# Side-chain variants of a minibinder against a Pyrobaculum MarR regulator

A tyrosine near the C-terminus of the target, a MarR-family transcriptional regulator from Pyrobaculum, marked one end of the binding site, offering both an aromatic face and a hydrogen-bonding hydroxyl. Beside it ran a mostly helical, leucine-rich surface bordered by basic residues. All structures and binding effects described here were computed from modelled interfaces, not measured.

Target sequence: MDERAVLEKLDKFLHTVRYDGFRVLFVLYFVNQRIKWADFIDTLDYGYLGSSFYMAALRLEKLGLVQRKRLDIKTFVRITDKGRKLVECLMPYVTEQ

Starting binder sequence: MSEKEFIEEYKEILKEFVKDEEEVDFAEFALDFARKHNGKKDVIFVAEVLLEAIEAGAKEHGLLTEEQIKELREKIEKLIEELKQ

Predicted starting complex, target first:
Amino acid sequence: MDERAVLEKLDKFLHTVRYDGFRVLFVLYFVNQRIKWADFIDTLDYGYLGSSFYMAALRLEKLGLVQRKRLDIKTFVRITDKGRKLVECLMPYVTEQ
Amino acid sequence: MSEKEFIEEYKEILKEFVKDEEEVDFAEFALDFARKHNGKKDVIFVAEVLLEAIEAGAKEHGLLTEEQIKELREKIEKLIEELKQ
């Protein structure tokens, strides 16, 4: 499925459900590589909502679903193998109506 | 045992080991989402993935002792077996 189409369905789903952890996890799934946190926040296109998503990422890390690394003053983030498996199980339900 | 009862018991077990309520809420949400859309098979799969992920995260961050991780695994695995019946 086209990434843009999935993100649009994800946005509609998350508008109803409103759980920041799901958005962070699913977007990191599509990024599928380590990325600077600042670049990740730009991908989300939410601007000043980054502190909420930062806390969600921290919680996902403690759950073993994402991995965070600090290199100097920058934070990098990626989805783990377990996070990918969870997303892959849930993705069909998010992309259906 | 119903899938709703399973999820409630899973949540209660996690509360014994996972201190941040938001982390427990995420697990509950993911299980309930799977239940609503596909039922027992996906609930079991999600429960197993979450267990492995929580164990790894707890170990990496020193949140639980090895004994606590073993206890968590035993309780969840027993609960999964009850659901499979």
């Amino acid at each position: 499925m086209d990434e843009r189409a999935v993100l649009e369905k994800l946005d509609k789903f998350l508008h109803t459900v409103r759980y920041d952890g799901f958005r962070v996890l699913f977007v990191l799934y599509f990024v599928n590589q380590r990325i600077k946190w600042a670049d990740f926040i730009d991908t989300l296109d939410y601007g000043y909502l980054g502190s909420s998503f930062y806390m969600a990422a921290l919680r996902l890390e403690k759950l073993g679903l994402v991995q965070r690394k600090r290199l100097d003053i920058k934070t990098f983030v990626r989805i783990t193998d377990k996070g990918r498996k969870l997303v892959e199980c849930l993705m069909p339900y998010v992309t259906e109506q | 045992m119903s899938e709703k009862e399973f999820i409630e018991e899973y949540k209660e077990i996690l509360k014994e080991f996972v201190k941040d309520e938001e982390e427990v809420d995420f697990a509950e949400f993911a299980l309930d989402f799977a239940r609503k859309h596909n039922g027992k098979k996906d609930v079991i799969f999600v429960a197993e993935v979450l267990l492995e992920a929580i164990e790894a995260g707890a170990k990496e961050h020193g949140l639980l002792t090895e004994e606590q991780i073993k206890e968590l695994r035993e309780k969840i695995e027993k609960l999964i077996e009850e659901l499979k019946q």

The 85-residue binder engaged the site mainly through helices 2 and 3. Its F33, H37, N38 and D42 surrounded that tyrosine, Y93, while its F26 lay among target F22, L60, L63, L65 and L86. Every mutation was made in the binder and compared with the working design, meaning the best one up to that point.

## 1. D42L/A58L

Together, D42L/A58L were expected to hurt binding severely. In helix 3, D42 had hydrogen-bonded to target Y93 and rested against C89, while A58 grazed target K62. The variant could not be placed reliably. Leucine removes the carboxylate at one position and adds bulk at the other, and this design did not separate the two effects.

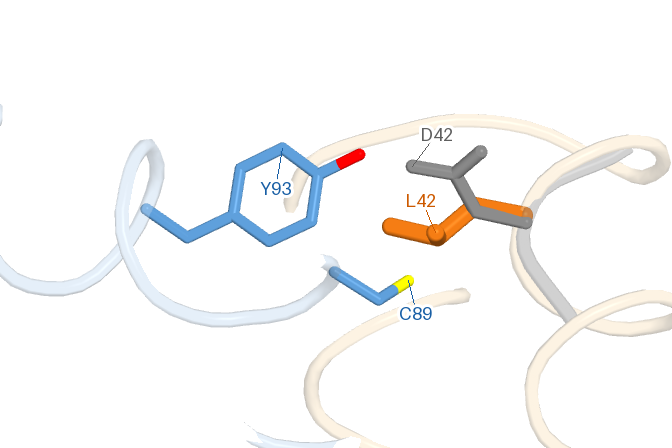
D42L overlaid on the earlier pose near target C89 and Y93, with the old side chain gray, the new one orange and target residues blue. Each close-up shows one of several predicted models, with close polar atoms joined by dashes; the text counts only contacts that most of the models share.

## 2. F33M/E60K

F33M/E60K was also expected to hurt greatly. F33 in helix 2 had nestled among target F13, L90, Y93 and V94, whereas E60 in helix 3 only brushed target Q67. No dependable complex emerged. Trading a rigid ring for flexible methionine may have loosened the packing, although the charge reversal could also have contributed.

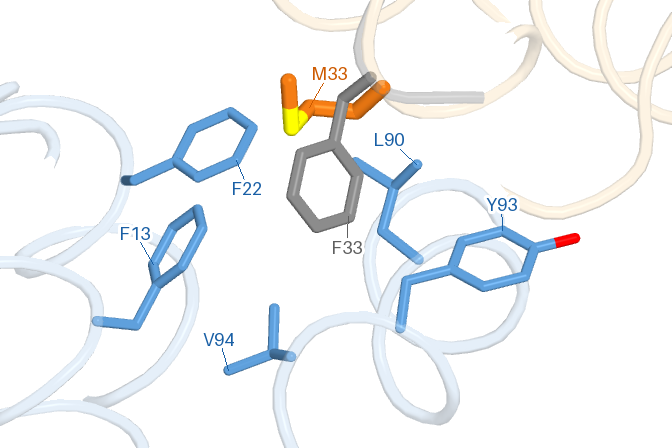
F33M superimposed on the earlier pose, with target F13, F22, L90, Y93 and V94.

## 3. F26W

The single mutation F26W was expected to hurt badly. From helix 2, F26 had contacted target Y19, G21, F22, L60, L63, L65 and L86, with a backbone hydrogen bond to Y19. The tryptophan variant had no well-defined placement, suggesting that this hydrophobic pocket could not accommodate the larger indole.

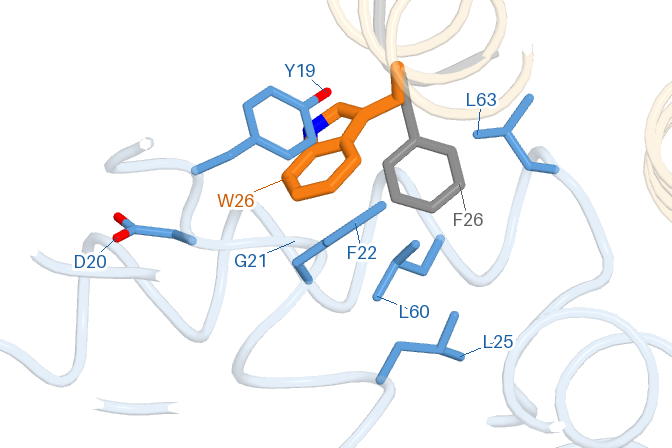
F26W laid onto the earlier pose among target Y19, D20, G21, F22, L25, L60 and L63.

## 4. L63K

L63K, in a binder loop, was expected to do considerable harm. The leucine had lain against target K62, and with lysine there the binding mode became uncertain. A leucine can cover the aliphatic stem of K62, whereas another lysine probably brought like charges together.

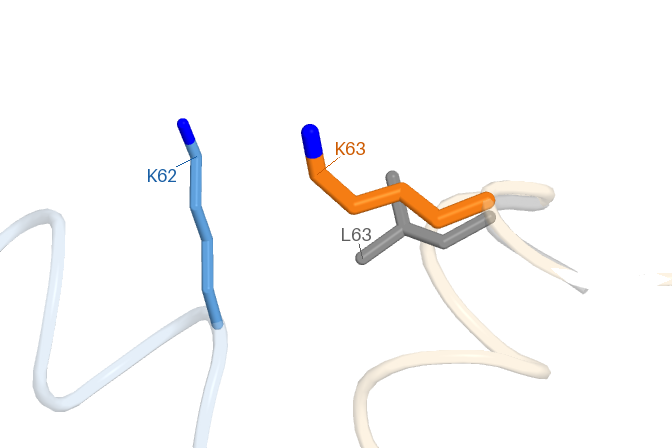
Binder mutation L63K beside target K62.

## 5. E22K

Reversing a helix 2 charge with E22K was expected to hurt sharply. E22 had leaned on target R59 and hydrogen-bonded through its backbone to target Y19. The variant gave no trustworthy pose. Repulsion from R59, which also formed a salt bridge with binder D20, was a plausible cause.

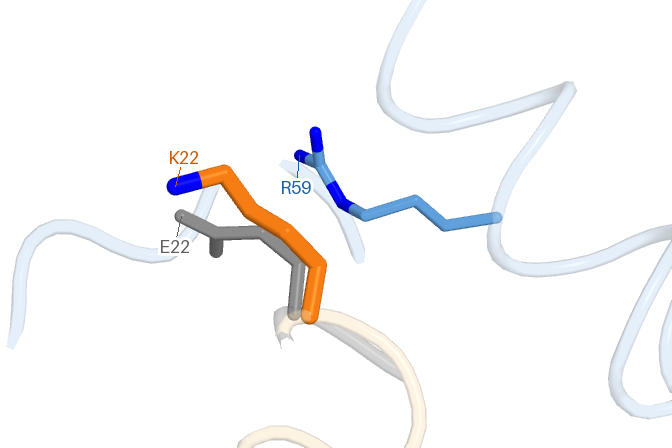
E22K next to target R59.

## 6. H37R

H37R was expected to hurt by a wide margin. The helix 2 histidine had sat against target Y93, but the arginine variant could not be positioned with confidence. Its longer, positively charged side chain may have fitted poorly beside the tyrosine ring.

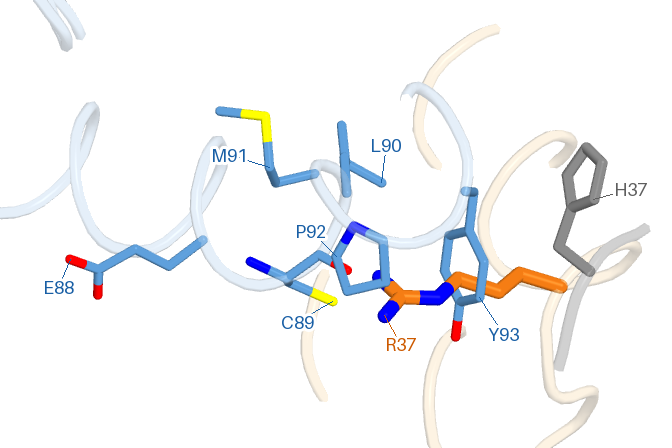
H37R overlaid on the earlier pose, with target E88, C89, L90, M91, P92 and Y93.

## 7. I54W

With I54W, predicted binding suffered heavily. I54 in helix 3 had met target L63 through both packing and a backbone-to-backbone hydrogen bond. No reliable arrangement was found for the variant. Such a bond requires the two chains to approach closely, which a bulky indole may have prevented.

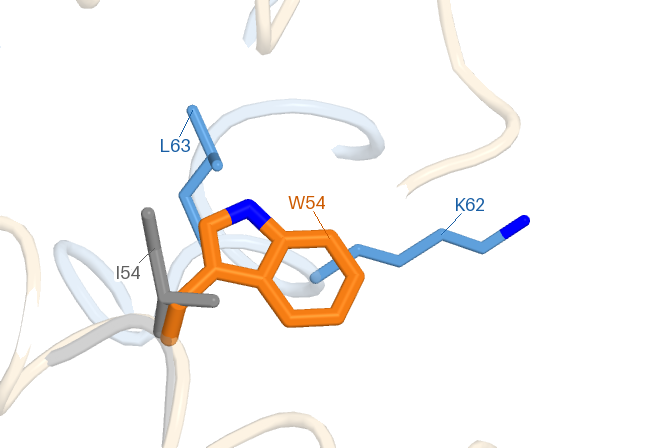
I54W superimposed on the earlier pose beside target K62 and L63.

## 8. F26Y

F26Y added only a hydroxyl, yet it was expected to hurt severely. Phenylalanine had occupied the pocket lined by target F22, L60, L63 and L65, and tyrosine left the binder without a convincing pose. The hydroxyl probably lacked room or a polar partner there. The starting sequence remained the working design.

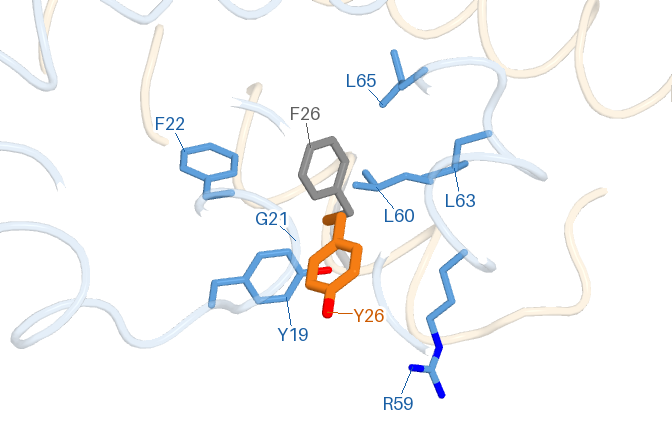
F26Y laid onto the earlier pose among target Y19, G21, F22, R59, L60, L63 and L65.

## 9. F29S

F29S was expected to help, and it became the working design. In helix 2, F29 had contacted target V17 and F22, and serine kept only the F22 contact. The lost contact did not itself explain the gain, but a smaller residue may have let the helix settle more comfortably against the target.

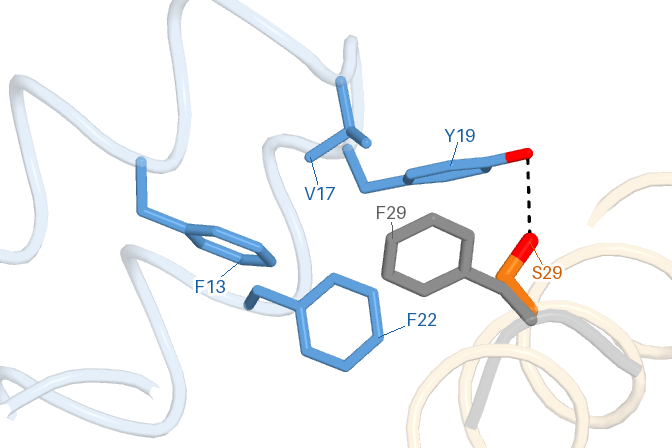
F29S with target F13, V17, Y19 and F22.

## 10. V49A

On the F29S background, V49A was expected to hurt greatly. V49 in helix 3 had rested on target K85 and L86, and the alanine variant had no dependable placement. A lone methyl group was probably too small to cover the leucine and the nonpolar stem of the lysine.

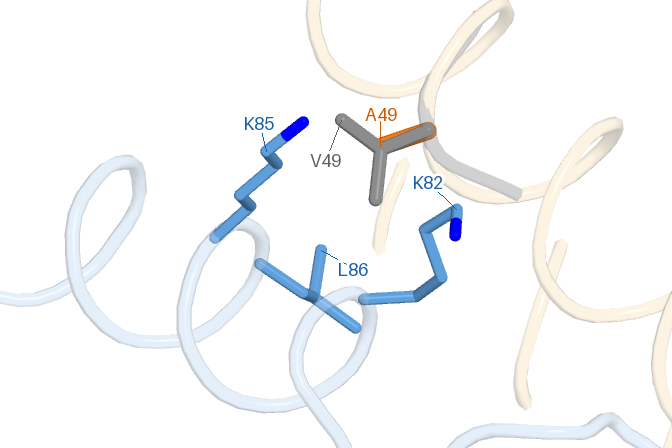
V49A overlaid on the earlier pose near target K82, K85 and L86.

## 11. V49W/L50M

The adjacent mutations V49W/L50M were likewise expected to hurt badly. Beside the contact of V49 with target K85 and L86, binder L50 had only skimmed target L65 and L86. The new complex was poorly defined. Together with V49A, this suggested a preference for a medium-sized residue at position 49, although L50M could not be excluded as a cause.

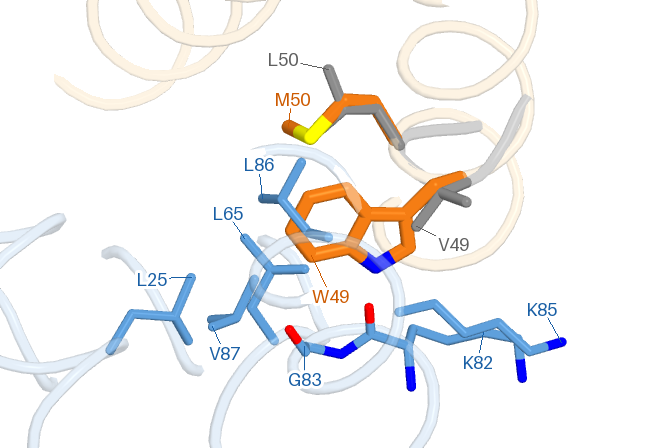
V49W/L50M superimposed on the earlier pose, with target L25, L65, K82, G83, K85, L86 and V87.

## 12. H37S/H61K

H37S/H61K was expected to hurt substantially. H37 had contacted target Y93, and H61 in helix 3 had contacted target E61. The binder now adopted a different pose, with S37 just reaching target K82 and K61 hydrogen-bonding to the backbone of target H15. That new bond evidently did not compensate for losing the original arrangement, and neither mutation could be singled out.

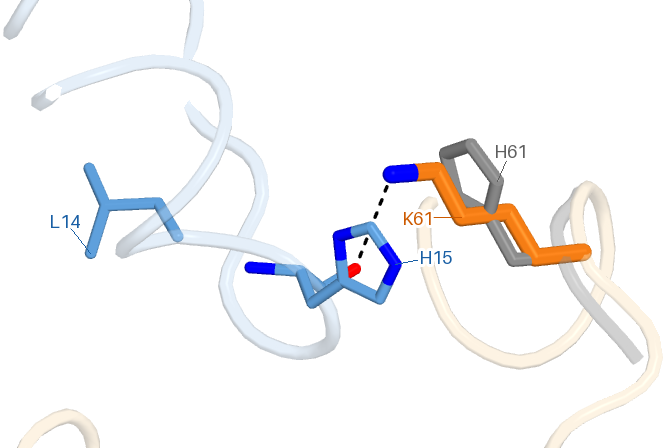
H61K near target L14 and H15, with the old binder laid onto the new pose.

## 13. N38G/F45K

The pair N38G/F45K was expected to help and joined F29S in the working design. Position 38 in helix 2 made only marginal contact with target Y93, both before and after. In helix 3, K45 lay against target C89 as F45 had. Lysine can pack through its stem while leaving its charge in water, which may suit an interface edge, but the similar contacts did not explain the gain or show which mutation produced it.

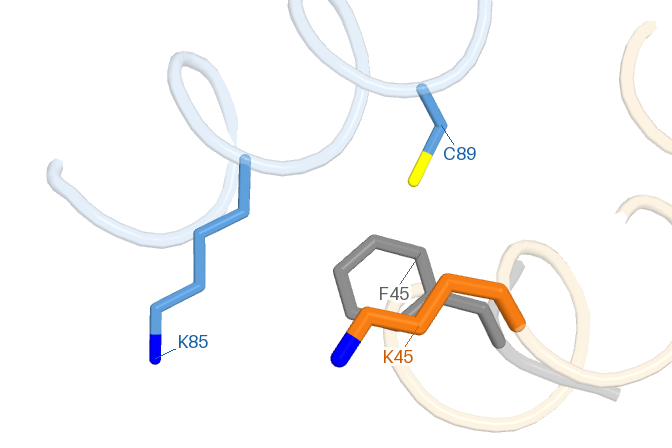
F45K beside target K85 and C89.

## 14. L14A/H37N

L14A/H37N was expected to make little difference and was not kept. Position 14 in helix 1 had no persistent target contact as either residue, and N37 preserved the histidine's contact with target Y93. Set against H37R, this suggested that a compact polar side chain could serve here without being aromatic.

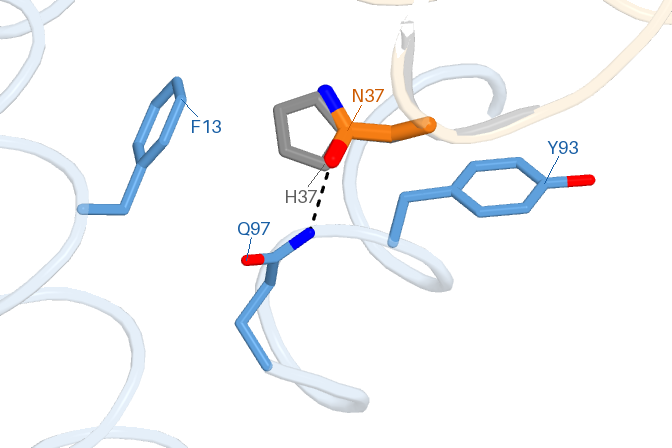
H37N with target F13, Y93 and Q97.

## 15. E22D

E22D was expected neither to help nor to hurt, so E22 stayed. Aspartate retained the contact with target R59 and formed salt bridges with target R18 and R59, while binder F33 lost its contact with target F13. These changes may have offset each other. The contrast with E22K implied that charge mattered more than length at this position.

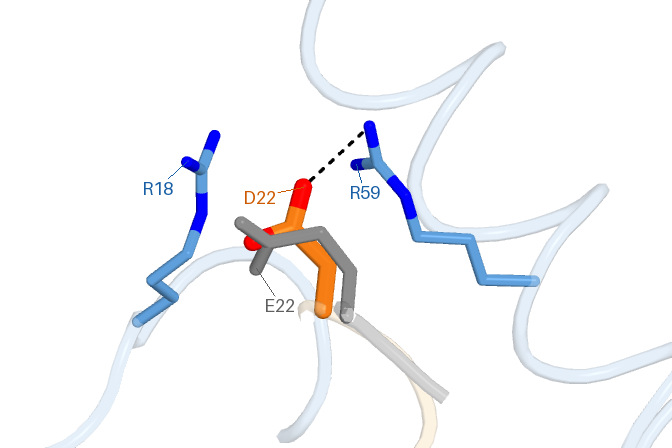
E22D with target R18 and R59.

## 16. F26N

F26N was expected to hurt severely. Where phenylalanine had contacted target G21, F22, L60, L63, L65 and L86, asparagine made only glancing contact with target R59 and L63. The small amide apparently left the pocket unfilled. With the tryptophan and tyrosine results, this pointed to a need for both the size and the nonpolar character of phenylalanine.

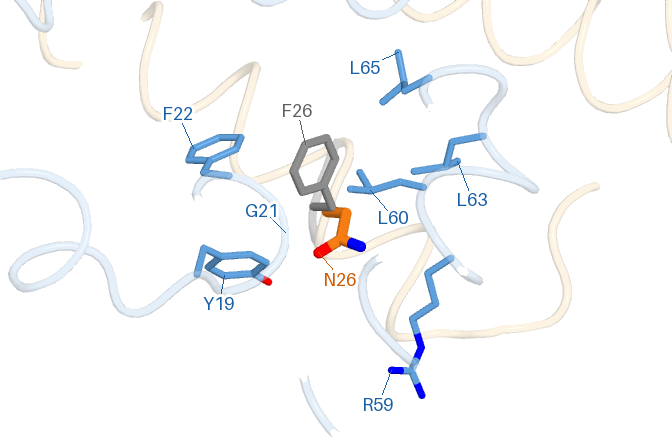
F26N among target Y19, G21, F22, R59, L60, L63 and L65.

## 17. D42T/I54V

Predicted binding was essentially unchanged by D42T/I54V, which was not carried forward. Like aspartate, T42 both touched and hydrogen-bonded to target Y93. V54 lost the packing against target L63 but kept the backbone hydrogen bond to it. Both mutations thus preserved the polar links, which may explain why they were tolerated.

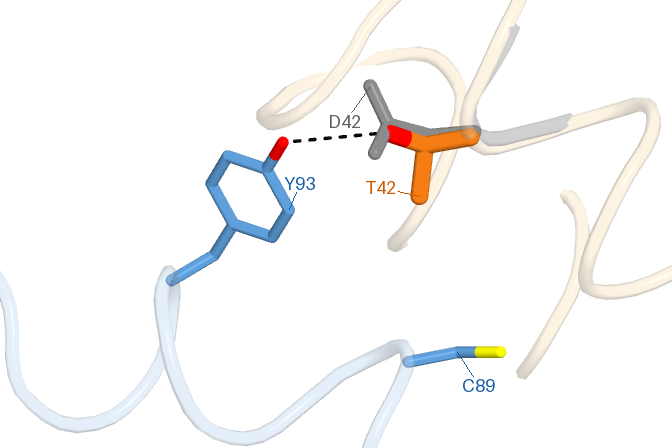
D42T beside target C89 and Y93.

## 18. E23D/V46Y

Combining E23D/V46Y was expected to do major harm. E23 in helix 2 had stretched along target R59, K62 and L63, and V46 in helix 3 had met target L86. The variant yielded no reliable pose. Aspartate may have fallen short of its partners, or tyrosine may have crowded L86, but neither was tested alone.

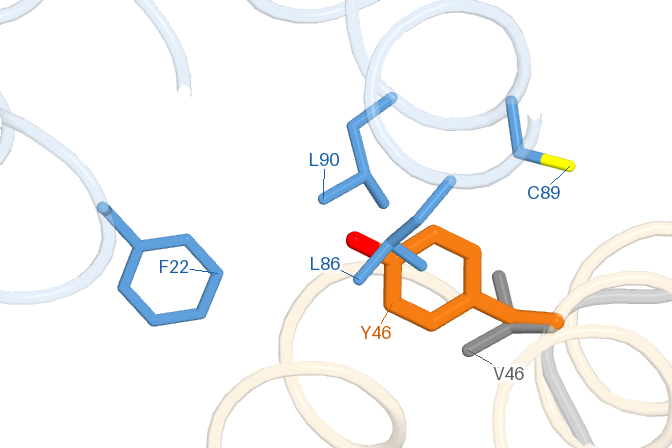
V46Y overlaid on the earlier pose, with target F22, L86, C89 and L90.

## 19. D25V/D42L

D25V/D42L was expected to be roughly neutral, leaving the working design unchanged. In helix 2, V25 settled against target Y19, which D25 had scarcely reached. L42 gave up the hydrogen bond to target Y93 but made nonpolar contact with C89 and Y93. That bond therefore appeared dispensable here. This cast suspicion on A58L in design 1, although the background and the accompanying mutation both differed.

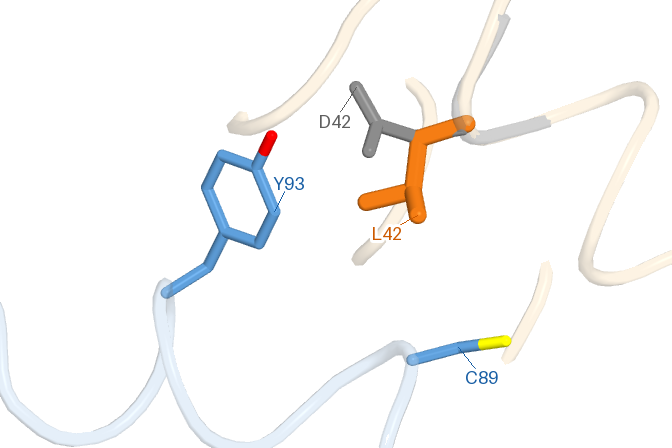
D42L beside target C89 and Y93.

## What the predictions favored

The best design overall carried F29S/N38G/F45K. It was predicted to bind far better than the start, with a confidently modelled interface.

Its sequence: MSEKEFIEEYKEILKEFVKDEEEVDFAESALDFARKHGGKKDVIKVAEVLLEAIEAGAKEHGLLTEEQIKELREKIEKLIEELKQ

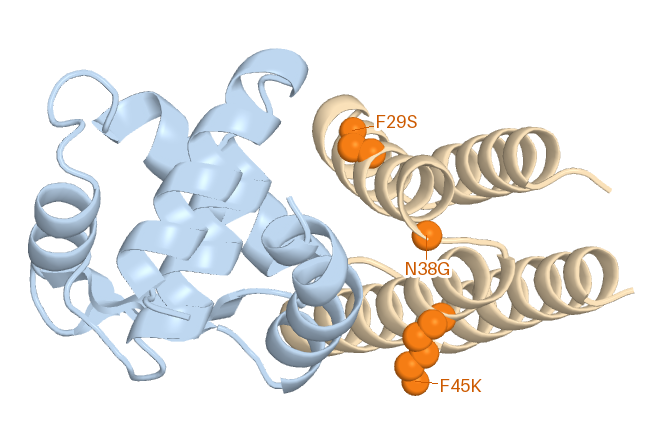
The whole final complex, with the target pale blue, the binder pale orange and the side chains of F29S/N38G/F45K as orange spheres.

The predictions favored a closely fitted hydrophobic center. Binder F26 filled the pocket around target F22, L60, L63, L65 and L86, and larger or more polar replacements all fared far worse. Binder F33 covered target F13, L90, Y93 and V94, while binder V46 and V49 met target L86. Of these three, only V49 was mutated alone.

Around that center, the models favored acidic residues facing target R59, with either glutamate or aspartate at binder position 22, and leucine at binder position 63 against target K62. Near target Y93, binder position 37 accepted histidine or asparagine, and position 42 accepted aspartate, threonine or, in one background, leucine. Isoleucine or valine at binder position 54 preserved the backbone hydrogen bond to target L63. Serine was preferred to phenylalanine at binder position 29, and G38 with K45 was favored as a pair.

The changes to avoid, by these predictions, were positive charge at binder positions 22, 37 and 63, tryptophan at 26 or 54, alanine at 49 and, less certainly, large aromatic residues at 46 or 49.